Side-chain substitutions in a nanobody against a Pandoraea chaperone

The target was a CesD/SycD/LcrH family type III secretion system chaperone from Pandoraea.

Target sequence: MQVTRNTPPPINPQIASQAFSHAYALCAANDFIGAARAFADLCLAYPERTDAYKAFGYVLCQLGDYQHAAAPLMIAVARDYGDPEPLYFAAVCVQRNGDVETAREMASDALDMVQRTGRPPDLHDKLTRLIDAL

Starting nanobody, numbered sequentially along the chain: QLQLVESGGGLVQPGGSLRLSCEASGFSVSDNDMYWYRQAPGKQRELVAFITVKGGTNYADSVKGRFTISRDNAKNTVYLQMNSLRPEDTAIYYCAKLPKESILKPDYWGKGTPVTVSS

This is the structural model for those sequences.
């Protein structure tokens, strides 16, 4: 990730922490439109924060915007290939967009990650159900 | 087992004050962002205030300057000091701990403490 000279101001961890806490709070209130705006802004302001891309993709999935959810989720996968959660959501998005074979590959990879680490247990069941439905 | 128990609500006249408490068990309030929400009858639950692990605070515009969130790590408790109360502050107030590590993990909410601001 590169930042140009006319890009956002220097990172302030306390300001970033409050902005992320606020965006998660919007999710908890089921304000997914507000959360999507907040996380989109966070992805632009803090492009190194993988958790912003993961959360943005999740929120877009909750809005049913599967077409646009895939890209931020795949950024999260590429940056932390040991985290099966964004790959699960990406598989759901790809399945809902009609690409069943890619969804199967993604879900199988995510399930392998869960089986190797034993975490998180709830994701194992979700992945099994997704694979069975494809 | 994680648990949040709110207290301190009640009936108060406009212009009055209340202090809500949220006692946590099963985790430390010092290690978590902690949140207050409220829900009035027939309305969607809304964020009121939060305090981050590092001590940063944030308030809804409707309560800025009137409400103060704080915590006491020794008592594992979060407070919401509510001053200059108005009838529109009438709601059930909820304390919450939200997961950041995994969006799939459940949110933890207290059962709420009712606040009524009425003449």
């Amino acid at each position: 990730m590169q930042v140009t000279r006319n890009t956002p101001p220097p990172i302030n961890p306390q300001i970033a922490s409050q902005a992320f806490s606020h965006a998660y709070a919007l999710c908890a209130a089921n304000d997914f439109i507000g959360a999507a705006r907040a996380f989109a802004d966070l992805c632009l302001a803090y492009p190194e924060r993988t958790d912003a891309y993961k959360a943005f993709g999740y929120v877009l999935c909750q809005l049913g915007d599967y077409q646009h959810a895939a890209a931020p989720l795949m950024i999260a996968v590429a940056r932390d290939y040991g985290d099966p959660e964004p790959l699960y959501f990406a598989a759901v998005c790809v399945q809902r967009n009609g690409d069943v074979e890619t969804a199967r590959e993604m879900a199988s990879d995510a399930l392998d990650m869960v089986q190797r680490t034993g975490r998180p247990p709830d994701l194992h069941d979700k992945l099994t159900r997704l694979i069975d439905a494809l | 087992q994680l648990q949040l128990v709110e207290s301190g609500g009640g009936l108060v006249q406009p212009g009055g004050s209340l202090r809500l408490s949220c006692e946590a068990s099963g985790f430390s309030v010092s290690d978590n962002d902690m949140y207050w929400y409220r829900q009035a009858p027939g309305k969607q639950r809304e964020l009121v205030a939060f305090i981050t692990v590092k001590g940063g605070t944030n308030y809804a515009d409707s309560v800025k300057g009137r409400f103060t969130i704080s915590r006491d790590n020794a008592k594992n408790t979060v407070y919401l000091q509510m001053n200059s109360l108005r009838p529109e502050d009438t709601a059930i107030y909820y304390c919450a701990k939200l997961p950041k590590e995994s969006i799939l993990k459940p949110d933890y909410w207290g059962k709420g403490t009712p606040v009524t601001v009425s003449s």

All structures and effects on binding described here were computed predictions, not measurements.

For the L98V variant, binding was expected to be weaker than that of the starting design, which served as the template. In the binder's CDR3 loop, L98 had rested against target A25 and A28. With valine, the nanobody could not be placed reliably. Alanines project little from a helix, so reaching them may have required leucine's extra length.

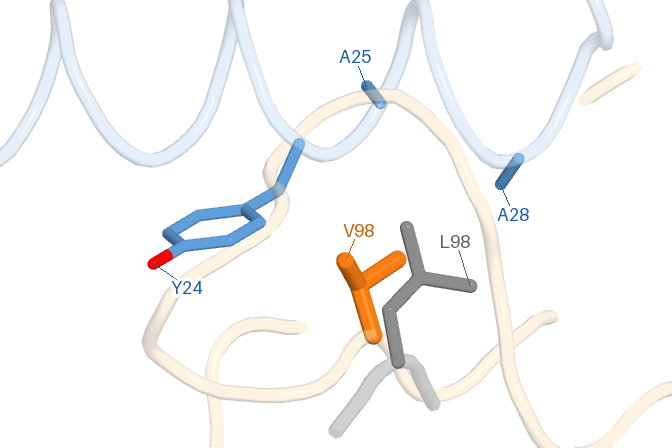
L98V laid onto the template's pose near target Y24, A25 and A28, with the old side chain gray, the new one orange and target residues blue. Throughout, dashed lines are the polar contacts of just the one model drawn; the text goes by what most predictions agree on, which may be fewer bonds.

In this binder, N58V reduced predicted binding. N58, in CDR2, had only grazed target Q18 and H22, and the variant had no well-defined binding position. A nonpolar, branched side chain may have suited these polar neighbors less well than an amide did.

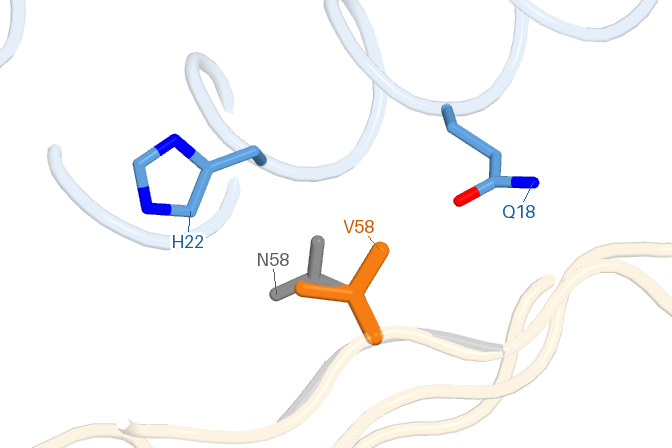
N58V laid onto the template's pose, with target Q18 and H22.

Taken alone, the Y35H variant was predicted to bind less tightly than the template. Y35, in CDR1, had hydrogen-bonded to the backbone of target S21 and lain against S21 and A25. The variant's placement was uncertain, but the shorter histidine probably could not reach as far as the tyrosine hydroxyl.

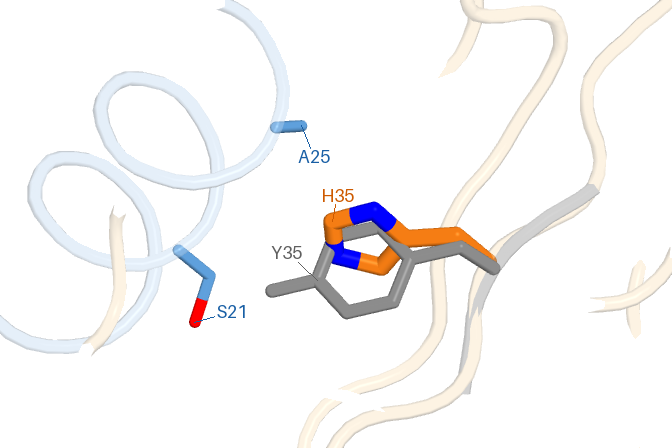
Y35H laid onto the template's pose, with target S21 and A25.

Following G56Y, the target was expected to be bound less well than by the template. G56, in CDR2, had brushed target Q14 and Q18, and no dependable complex emerged with tyrosine. The ring may have crowded this edge, or the loop may have needed glycine's backbone freedom.

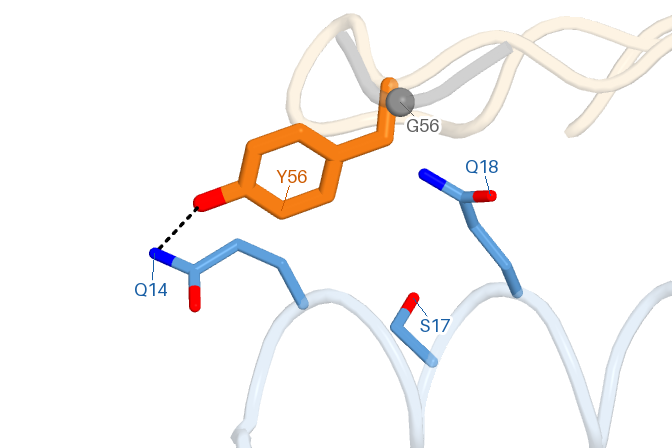
G56Y with target Q14, S17 and Q18.

The predicted consequence of N58T was weakened binding. Like valine, threonine left the binding position unresolved, so polarity alone did not replace asparagine beside target Q18 and H22. Both substitutes branch close to the backbone, which may have been unfavorable here, although the faint original contacts offered little explanation.

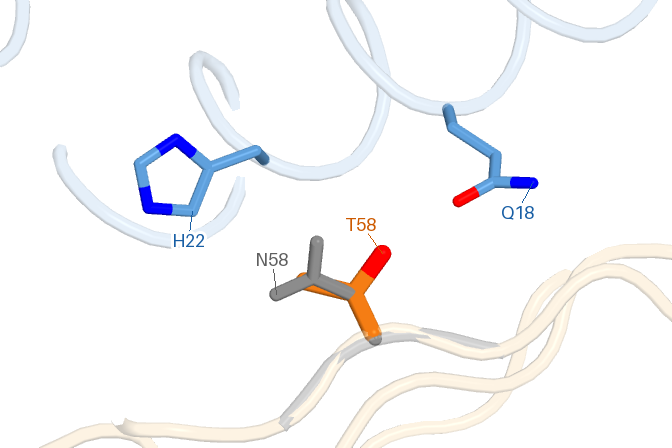
N58T laid onto the template's pose, with target Q18 and H22.

Here E101Y lowered predicted binding. E101, in CDR3, had made only marginal contact with target K54 and E85, and the variant could not be positioned with confidence. A lost attraction to the lysine was possible, but the contacts did not settle the cause.

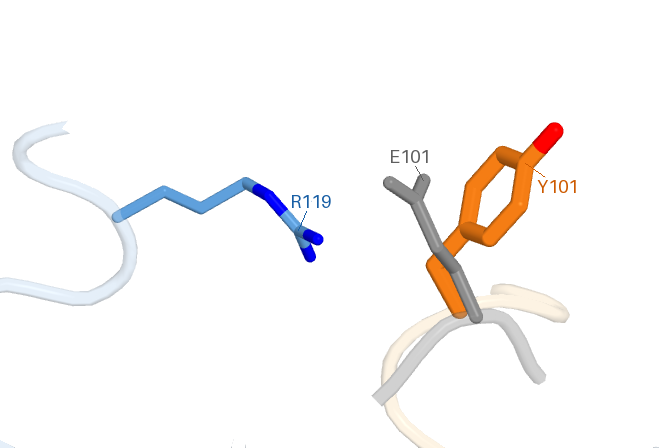
E101Y with target R119.

For the P99N variant, binding was expected to be stronger than the template's, and it became the new template. P99, in CDR3, had skimmed target Y24, whereas asparagine made no consistent contact. Nearby, binder L98 came to rest on Y24, while binder L104 lost its backbone hydrogen bond to target E85. Removing the proline ring may have let the loop settle differently, and it also supplied a backbone NH, which proline lacks.

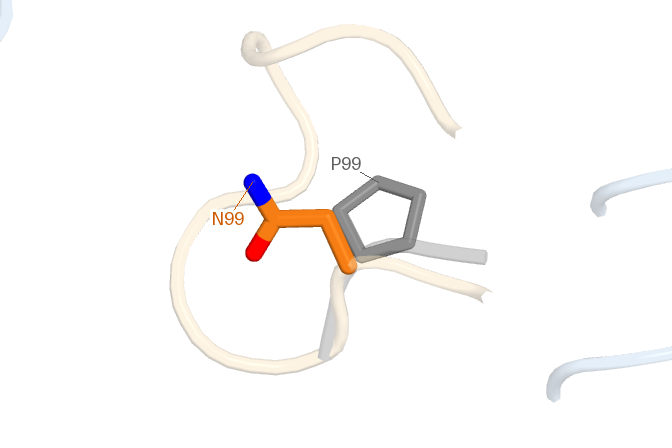
P99N, with no target residue close enough to be drawn.

In this binder, K54D boosted predicted binding and was carried forward with P99N. Both the old and new CDR2 side chains barely reached target Q14, so direct contact did not explain the gain. The charge reversal was accompanied by changes mainly in CDR3: N99 gained a backbone hydrogen bond to target Y24, K100 packed against target F20, and I103 met the target's own K54. Binder Y35 stopped packing against target S21.

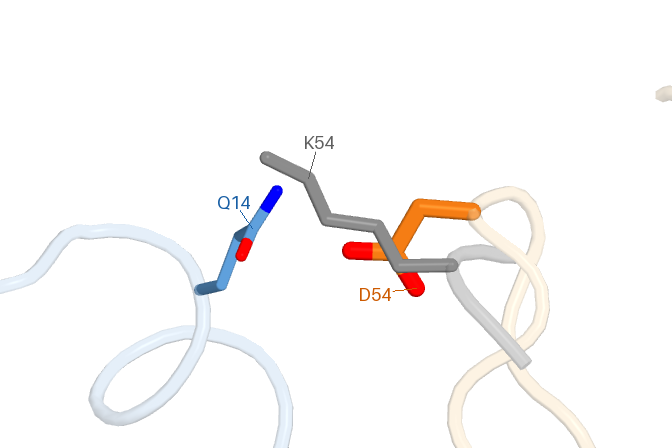
Binder K54D with target Q14.

Taken alone, Y35S was predicted to make this P99N/K54D template bind far less tightly. Binder Y35 had still covered target A25 and hydrogen-bonded to the backbone of target S21. No reliable arrangement was found with serine, which has a hydroxyl but holds it close to the main chain. Together with Y35H, this suggested a need for the full length of tyrosine.

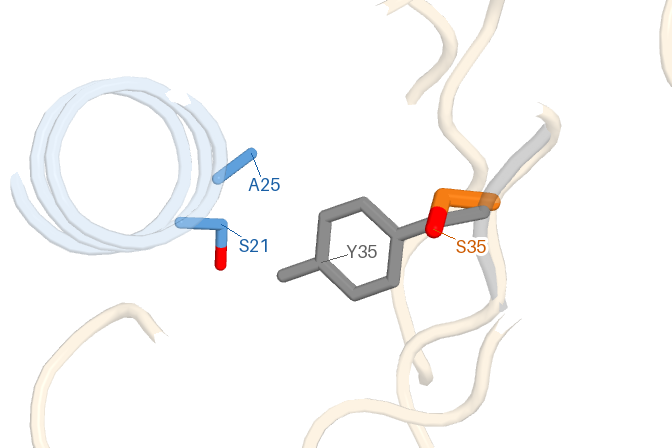
Y35S laid onto the template's pose, with target S21 and A25.

Following K100V, the target was expected to be bound far worse than by the template. Binder K100 had lain against target F20 and Y24 and hydrogen-bonded to target S21; the variant had no settled placement. Lysine offers a long hydrocarbon stem for aromatic rings to lean on and a polar tip, and short, nonpolar valine probably replaced neither.

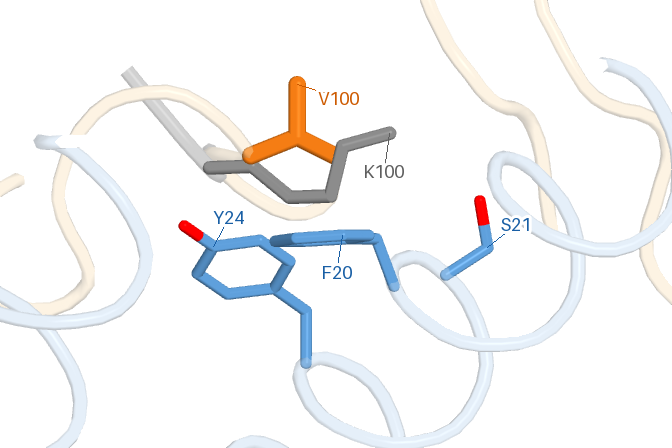
K100V with target F20, S21 and Y24.

The computed consequence of N99Y was weakened binding. The backbone hydrogen bond from binder N99 to target Y24 gave way to a glancing contact. Binder T52 gained packing against target Q18, but framework Q44 lost its hydrogen bond to the backbone of target N30. Since tyrosine has the same backbone groups as asparagine, its bulk may have shifted the loop.

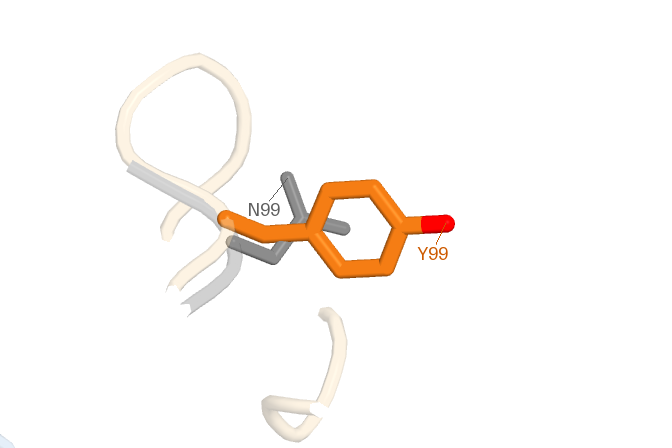
N99Y, with no target residue close enough to be drawn.

Here L104Y lowered predicted binding sharply. L104, in CDR3, had nestled among target E85, F89, L123 and K126. Tyrosine kept the first three partners and exchanged K126 for target D122. Further along the loop, binder N99 lost its backbone hydrogen bond to target Y24, and binder K100 no longer packed against target F20. The larger ring thus seemed to fit only at the expense of neighboring interactions.

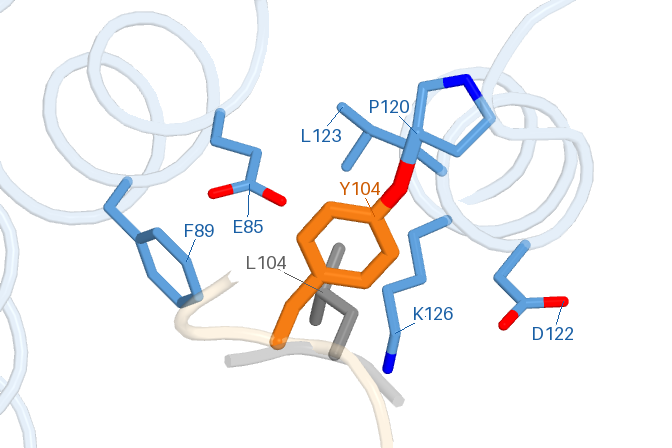
L104Y with target E85, F89, P120, D122, L123 and K126.

For the I103H variant, binding was expected to be far weaker than the template's. I103, in CDR3, had sat against target K54, Y58 and F89, with its backbone hydrogen-bonded to target E85. Histidine gave no trustworthy binding geometry. Its flat, polar ring was probably a poor match for a surface formed by aromatic rings and a lysine stem.

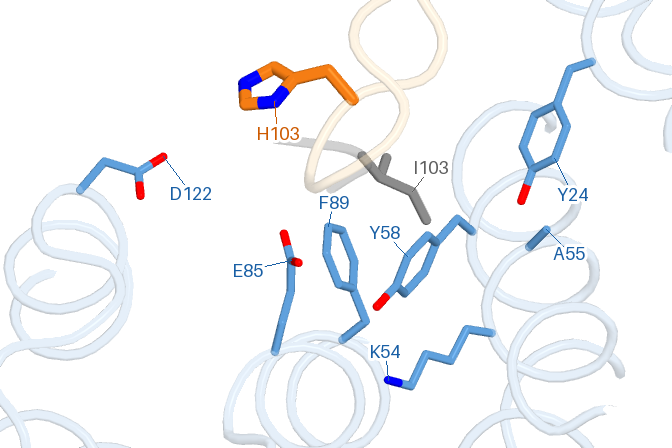
I103H with target Y24, K54, A55, Y58, E85, F89 and D122.

In this binder, I103Q greatly reduced predicted binding and likewise left the complex ill-defined. Glutamine is more flexible than histidine, yet it too would put polar atoms where isoleucine had met target Y58 and F89. The two trials pointed to a need for a compact, nonpolar side chain.

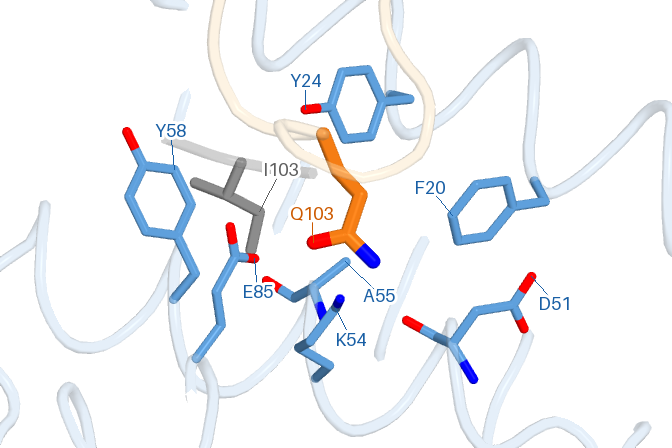
I103Q laid onto the template's pose, with target F20, Y24, D51, K54, A55, Y58 and E85.

Taken alone, the D107A variant was predicted to bind more tightly than the template, and the mutation was kept. D107, in CDR3, had lightly touched target Y24 and A28, and alanine only grazed A28. Binder L98 and K100 gained packing against target S21, and binder I103 against target Y24. Meanwhile, S21 lost its hydrogen bonds with binder D33 and Y35 and its packing with binder F50. Removing a charge beside a largely nonpolar patch may have let CDR3 seat more closely, outweighing those losses.

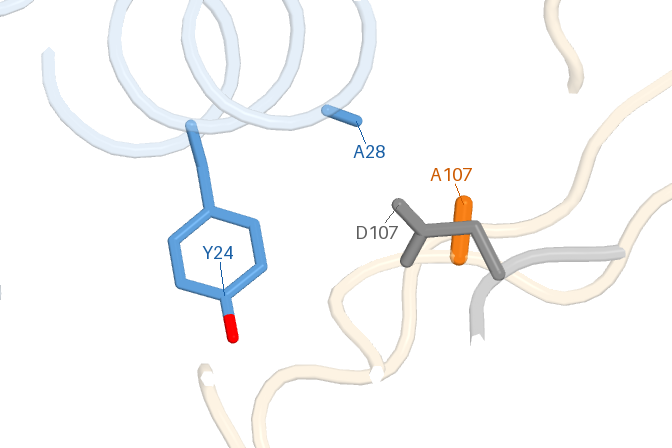
D107A with target Y24 and A28.

The best design of the series was K54D/P99N/D107A. Its predicted binding was far better than that of the starting nanobody, and its interface was modelled with moderate confidence.

Final sequence: QLQLVESGGGLVQPGGSLRLSCEASGFSVSDNDMYWYRQAPGKQRELVAFITVDGGTNYADSVKGRFTISRDNAKNTVYLQMNSLRPEDTAIYYCAKLNKESILKPAYWGKGTPVTVSS

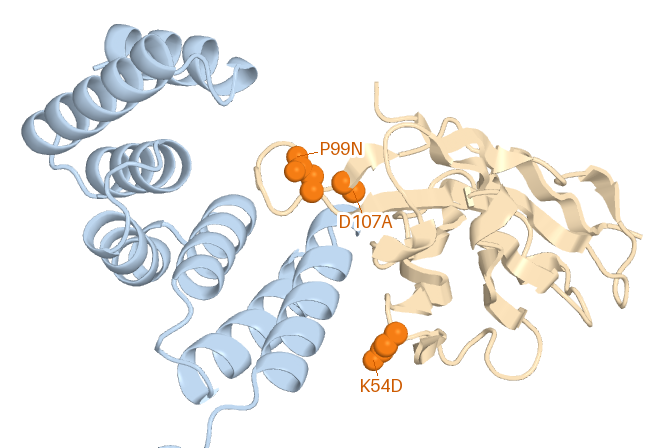
The final complex, with the target pale blue, the binder pale orange and the side chains changed by K54D/P99N/D107A as orange spheres.

The predictions favored a binder that covered the target helix from F20 to A29 and extended CDR3 toward target Y58, E85 and F89. Along that helix, the preferred binder side chains had reach: tyrosine at 35, leucine at 98 and lysine at 100. Beyond it, aliphatic I103 and L104 supplied packing, while S102 and the I103 backbone hydrogen-bonded to target E85. Binder Y37, Q44, F50, P106 and W109 also made contact but, like S102, were not varied.

At positions with little side-chain contact, the predictions favored aspartate at 54, asparagine at 99 and alanine at 107, and retention of G56, N58 and E101. They argued against shorter side chains at 35, 98 and 100, polar ones at 103, valine or threonine at 58, proline at 99, and bulky tyrosine at 56, 99, 101 or 104.